The target is the conjugal transfer protein TraD from Bradyrhizobium. The site is largely helical, with a stretch rich in arginine, then a mostly nonpolar surface, then a short turn and further small side chains. The binder is a 93-residue minibinder that meets it with its first and third helices.

Target sequence: MRNWQVERRKRTRHLIELGGLVVKAGLVSLTGDRATIFGALLWVAEKLQSDQSERARALWAAKGKYALEND

Starting binder sequence: DEDEEEELKEDFPALKDLFSTILSELKKQEKKYKKNKKSIKKFIKKLFSWFKQIKKIYKSKKKSADDKIDILMKFGFSFLAKFNEFIEKIKSS

This is the structural model for those sequences.
């Protein structure tokens, strides 16, 4: 198998894993609407572009790590 | 090939985690949506049937690692899409 096929499949697996995180966070079930999910993600992106980005990253990383460890 | 065998060994745990995650969410929705309980139970049966097929493919001795990876990734994407569509249908009805 060629290297570009390996990289494509690795990216595909990561996309499946990211979709699983969106489900695990409850965003699909809580909204039932992909436009609303996208809007929430845009809001997160706005925070990451603000002067509070470092604080937000630290808080979200801690929350995510705790949730994954206690799943 | 060695690279393909390593990739396959990472793909199965990822699909097992997706299965468990979606099952957990479906059980929460079953409690919340009494009107759709029968429909959710049918989807859970379909979920178990799909994972059984994933296990058969992973353990197959007749398919190459490359073929298994292609099939398993298609299962993962199809499954996410079907779960999203199902939840949207329940919440819109």

Nothing here has been assayed: the structures and all effects on binding are computed predictions. Each trial mutates the working design, the best so far, and is judged against it. Mutated residues always belong to the binder.

Trial 1 changes threonine 21 to phenylalanine, glutamate 25 to glutamine and isoleucine 69 to proline. In helix 1, Thr21 rests against the target's Val23 and Lys24, while Glu25 touches Val23 and hydrogen-bonds to Ser29; in helix 3, Ile69 lies against Arg9. With these mutations installed, the design is predicted to be an inferior binder. It cannot be placed reliably on the target. Proline within a helix is a natural suspect, but the three effects cannot be separated.

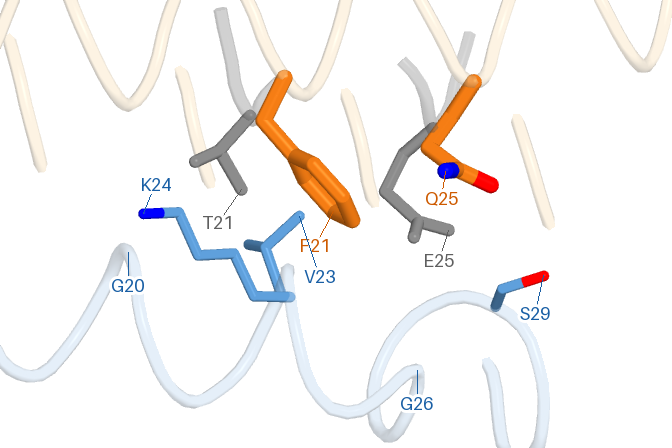
Threonine 21 to phenylalanine and glutamate 25 to glutamine near the target's Val23, Lys24 and Ser29, with old side chains gray, new ones orange and target residues blue. Dashes in these pictures mark polar contacts in a single prediction; the discussion ignores those that don't recur across predictions.

Trial 2 changes aspartate 66 to lysine, at a helix 3 position that forms a salt bridge with the target's Arg9. If this mutation were made, binding would probably be compromised. The modelled complex becomes uncertain, plausibly because an attraction to the arginine gives way to repulsion.

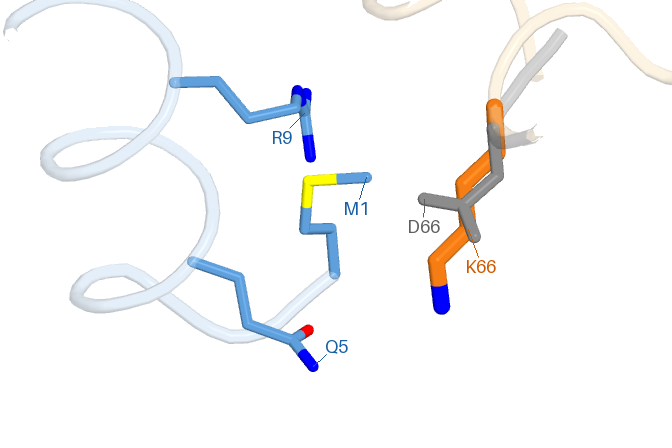
Aspartate 66 to lysine, with the target's Met1, Gln5 and Arg9.

Trial 3 changes glutamate 7 to serine and aspartate 66 to phenylalanine. Both original residues meet the target's Arg9, Glu7 by contact from helix 1 and Asp66 through its salt bridge. Predicted affinity is compromised, and no dependable binding geometry emerges. Removing two acids beside an arginine is a likely cause, although their shares are unknown.

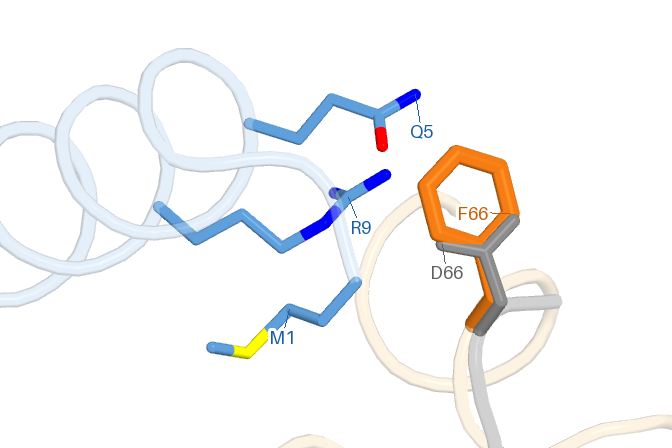
Aspartate 66 to phenylalanine, with the target's Met1, Gln5 and Arg9.

Trial 4 changes isoleucine 22 to glutamate and phenylalanine 83 to methionine. Ile22 in helix 1 only grazes the target's Val23, whereas Phe83 in helix 3 covers Val23 and Val28. Owing to this pair, the complex is expected to weaken. Its arrangement is unresolved. A charge near a nonpolar patch could be responsible, as could the loss of the aromatic ring.

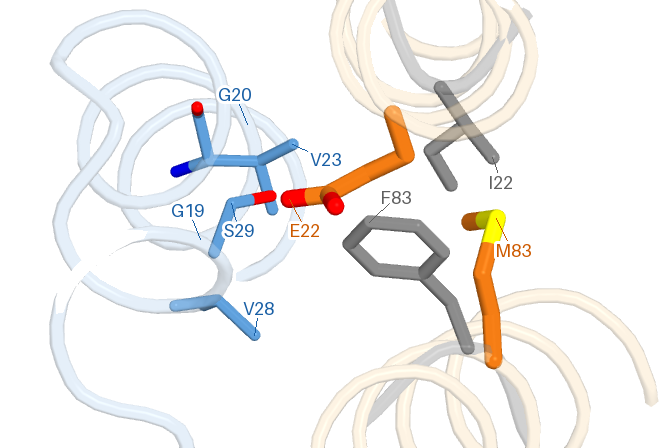
Phenylalanine 83 to methionine and isoleucine 22 to glutamate, overlaid on the earlier design's pose near the target's Val23 and Val28.

Trial 5 changes aspartate 66 to histidine, again replacing the salt-bridge partner of the target's Arg9. With histidine installed, the model predicts an inferior binder, whose position on the target is unclear. Positive, nonpolar and largely neutral polar replacements have now all fared worse, which suggests that the negative charge itself matters.

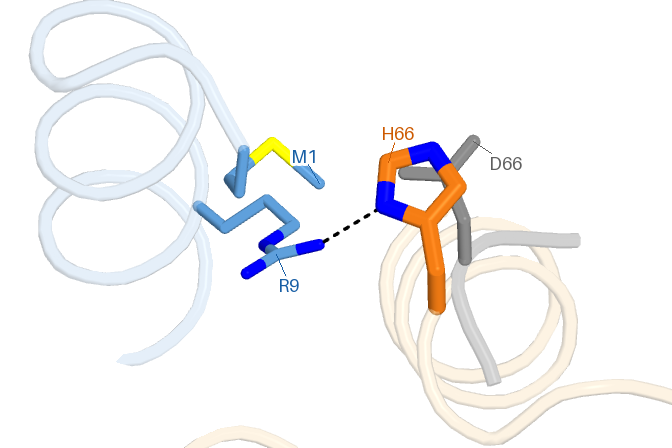
Aspartate 66 to histidine, with the target's Met1 and Arg9.

Trial 6 changes phenylalanine 77 to methionine. The ring projects from helix 3 onto the target's Thr12, Leu15 and Ile16. If this mutation were made, binding would probably be improved. Met77 retains Thr12 and Ile16 but gives up Leu15, and the binder's Asn84 loses touch with Val28. The contacts do not explain the gain, though a flexible chain may fit more comfortably than a rigid ring. Met77 enters the working design.

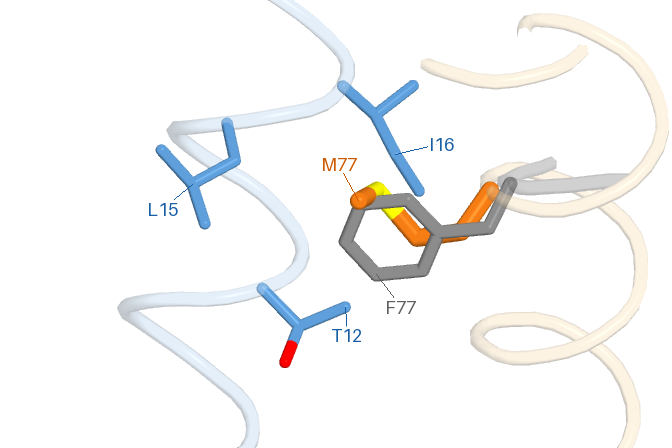
Phenylalanine 77 to methionine, with the target's Thr12, Leu15 and Ile16.

Trial 7 changes phenylalanine 79 to methionine and phenylalanine 83 to tyrosine, both in helix 3. Phe79 has no consistent contact with the target, and Phe83 sits on Val23 and Val28. Computed affinity is improved. Tyr83 keeps both valines, and Met79 remains off the interface. Among small shifts elsewhere, the binder's Asn84 regains Val28 and its Ala14 loses Glu17. Tyrosine preserves an aromatic face, but the contacts assign the gain to neither mutation. Both are carried forward.

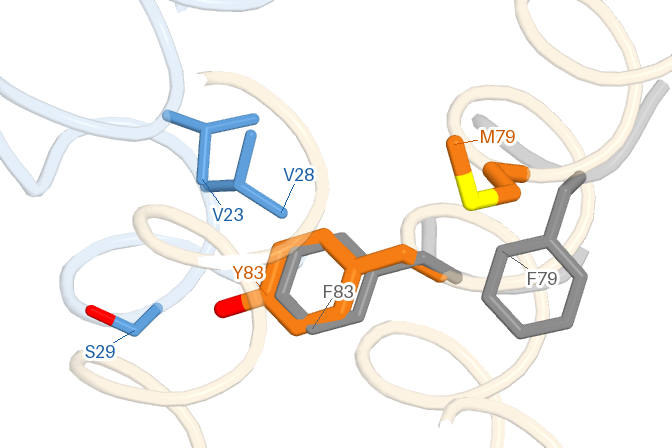
Phenylalanine 83 to tyrosine and phenylalanine 79 to methionine, with the target's Val23, Val28 and Ser29.

Trial 8 changes glutamate 25 to asparagine, leucine 80 to tryptophan and asparagine 84 to isoleucine. Glu25 meets the target's Val23 and Ser29; in helix 3, Leu80 lies against Ile16 and Gly19, and Asn84 against Val28. Owing to these mutations, the complex is predicted to weaken greatly, and it has no trustworthy arrangement. A glycine lets a partner helix approach closely, so tryptophan may be too bulky there, although the other changes could also contribute.

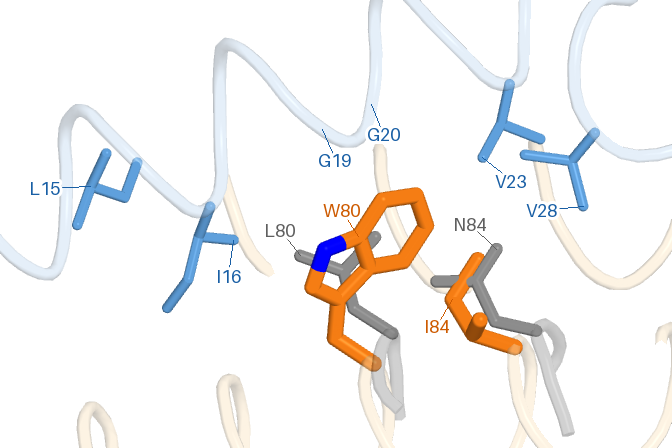
Leucine 80 to tryptophan and asparagine 84 to isoleucine, with the target's Ile16, Gly19 and Val28.

Trial 9 changes isoleucine 69 to valine and tyrosine 83 to arginine. Ile69 contacts the target's Arg9, and Tyr83 covers Val23 and Val28. With both installed, the design is expected to be a far inferior binder. No reliable complex is found. Placing a charge against two valines seems the likelier fault, but the shorter side chain at 69 is not tested alone.

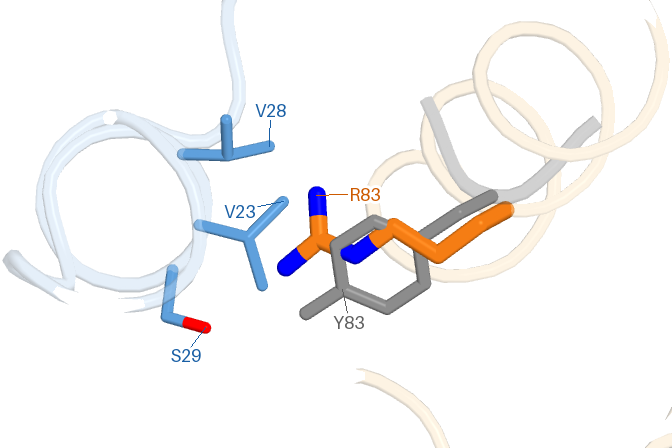
Tyrosine 83 to arginine, with the target's Val23, Val28 and Ser29.

Trial 10 changes methionine 73 to threonine. From helix 3, Met73 reaches across the target's Thr12, Arg13 and Ile16. If this mutation were made, binding would probably be severely compromised. The model cannot settle on a placement. Threonine is short, polar and less suited to a helix, and probably leaves this central space unfilled.

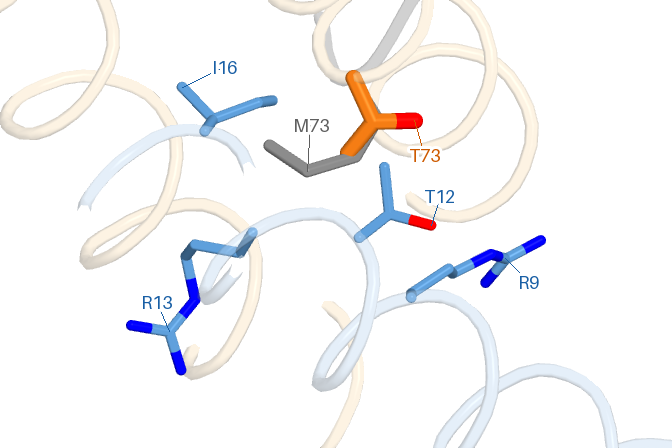
Methionine 73 to threonine, with the target's Arg9, Thr12, Arg13 and Ile16.

Trial 11 changes isoleucine 87 to valine, where helix 3 touches the target's Val28. Predicted affinity is essentially unaltered. Val87 keeps the contact, while the binder's Gln29 loses a hydrogen bond to Ser29. The extra carbon of isoleucine appears to add little, and the working design keeps Ile87.

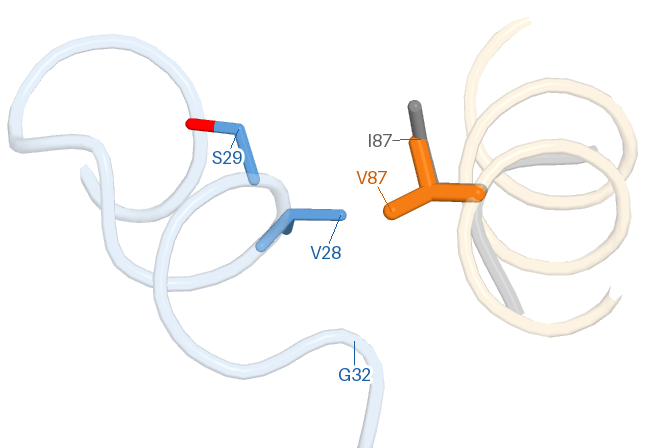
Isoleucine 87 to valine, with the target's Val28, Ser29 and Gly32.

Trial 12 changes leucine 15 to methionine and methionine 73 to arginine. The binder's Leu15, in helix 1, just brushes the target's Ile16, and Met73 spans Thr12, Arg13 and Ile16. Owing to this pair, the modelled complex weakens. Met15 makes fuller contact with Ile16. Arg73 leaves Ile16, lies along Arg9, Thr12 and Arg13, and hydrogen-bonds to the backbone of Arg9, while the binder's Met77 loses Thr12. The new positive charge sits close to Arg13, and that repulsion may outweigh the added contacts.

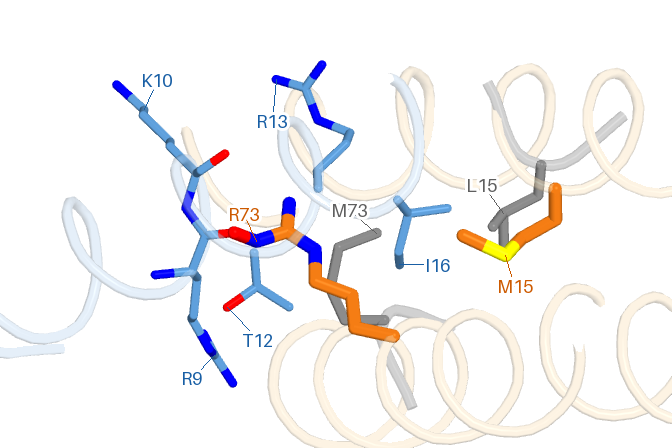
Methionine 73 to arginine and leucine 15 to methionine, with the target's Arg9, Thr12, Arg13 and Ile16.

Trial 13 changes glutamate 7 to glutamine. In the working design, Glu7 only skims the target's Arg9, Lys10 and Arg13. With glutamine installed, the prediction is an equivalent binder. Gln7 is just as loosely engaged, and the binder's Asp66 loses a backbone hydrogen bond with Arg9. A charge so peripheral seems to contribute little at this stage. Glu7 stays.

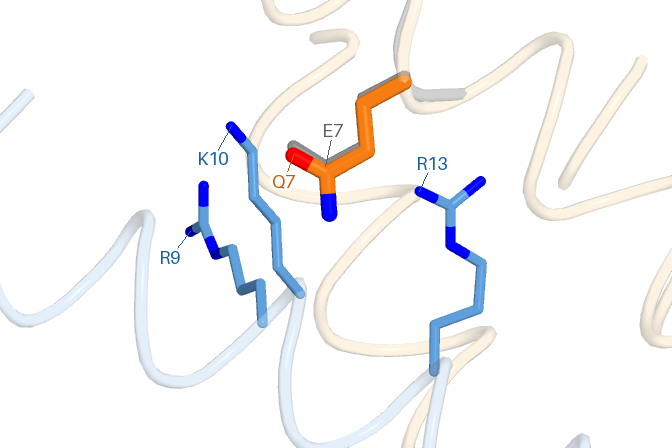
Glutamate 7 to glutamine, with the target's Arg9, Lys10 and Arg13.

Trial 14 changes alanine 14 to leucine, at a helix 1 position whose methyl group touches the target's Arg13. If this mutation were made, binding would probably be greatly improved. Leu14 reaches Ile16 and Glu17 as well as Arg13. The binder's Glu7 gains salt bridges with Arg9 and Arg13, while its Glu10 loses one with Arg13. Leucine likely fills a gap, covering the isoleucine and the nonpolar stems of its charged neighbours. It joins the working design.

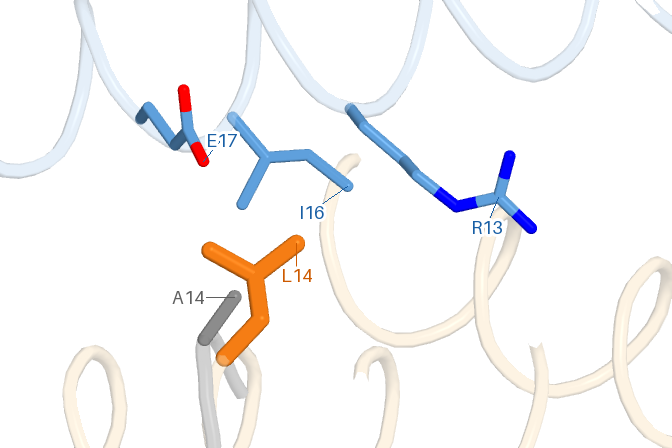
Alanine 14 to leucine, with the target's Arg13, Ile16 and Glu17.

Trial 15 changes threonine 21 to isoleucine, beside the target's Val23 and Lys24, both of which the threonine touches. Computed affinity is about the same. Ile21 adds a contact with Gly20, but the binder's Asp17 loses its salt bridge with Lys24, and Glu7 makes less contact with Arg13. These changes may cancel, and Thr21 is retained.

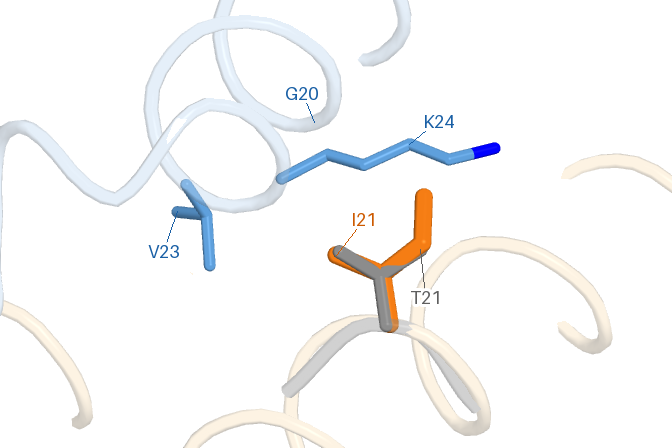
Threonine 21 to isoleucine, with the target's Gly20, Val23 and Lys24.

Trial 16 changes aspartate 70 to glutamate, at another helix 3 salt bridge to the target's Arg9. With this mutation, the complex is expected to hold much as before. Glu70 pairs with both Arg8 and Arg9, while the binder's Glu7 loses its bridge to Arg9. The longer acid appears mainly to redistribute charge pairs, and Asp70 stays.

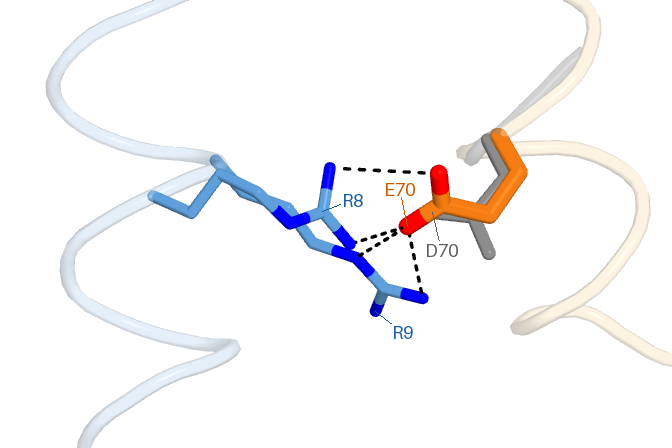
Aspartate 70 to glutamate, with the target's Arg8 and Arg9.

Trial 17 changes glutamate 25 to glutamine, serine 60 to asparagine and methionine 73 to leucine. Glu25 touches the target's Val23 and hydrogen-bonds to Ser29, Ser60 lies in a loop without lasting target contact, and Met73 spans Thr12, Arg13 and Ile16. With all three installed, the design is predicted to be a superior binder. Gln25 keeps both partners and adds a hydrogen bond to the backbone of Lys24, and the binder's Gln29 gains one to the backbone of Ser29, although Glu88 loses one to Arg34. Leu73 trades Ile16 for Arg9, and Asn60 stays clear of the target. An amide can donate hydrogen bonds and leucine preserves nonpolar bulk, so either may help, but neither is isolated. All three are carried forward.

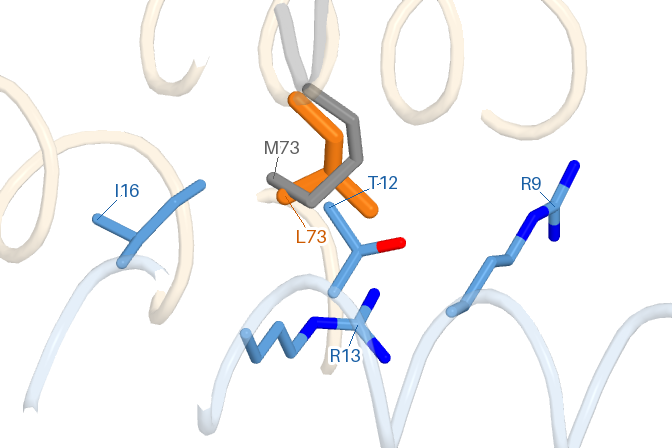
Methionine 73 to leucine, with the target's Arg9, Thr12, Arg13 and Ile16.

This is the best design overall, predicted to bind far better than the start and with a confidently modelled interface. It carries Leu14, Gln25, Asn60, Leu73, Met77, Met79 and Tyr83.

Final binder sequence: DEDEEEELKEDFPLLKDLFSTILSQLKKQEKKYKKNKKSIKKFIKKLFSWFKQIKKIYKNKKKSADDKIDILLKFGMSMLAKYNEFIEKIKSS

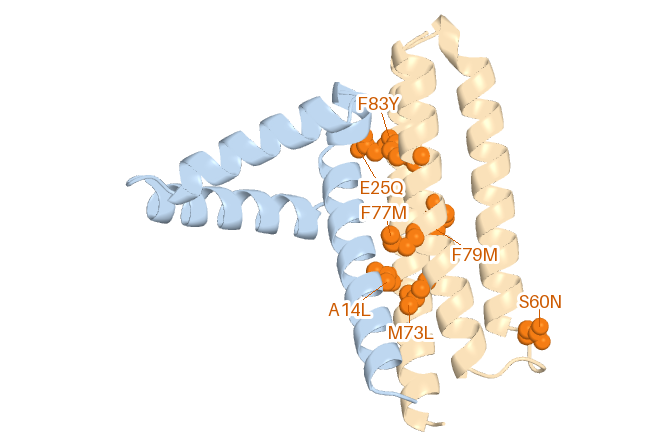
The whole final complex, with the target pale blue, the binder pale orange and the side chains that differ from the start as orange spheres.

The predictions favor a binder that offers acids to the target's arginines and nonpolar side chains to the surface beyond them. The binder's Asp66 pairs with Arg9 and accepts none of the replacements tried. Position 70 meets Arg8 and Arg9 with either acid, while Glu7 and Asp11 face Arg13.

In the centre, around the target's Thr12, Arg13, Ile16 and Gly19, they favor medium-sized aliphatic residues: leucine at binder position 14, the clearest single gain, leucine or methionine at 73, methionine at 77 and leucine at 80. Further along, an aromatic ring at 83 suits Val23 and Val28, and the binder's Gln25, Gln29 and Lys91 supply hydrogen bonds around Lys24 and Ser29. Positions 21 and 87 tolerate modest changes among branched side chains.

The predictions argue most directly against removing the acid at 66 or putting a short polar residue at 73. On the weaker evidence of combined mutations, they also disfavor arginine at 73 or 83, tryptophan at 80, a charge at 22 and proline within helix 3.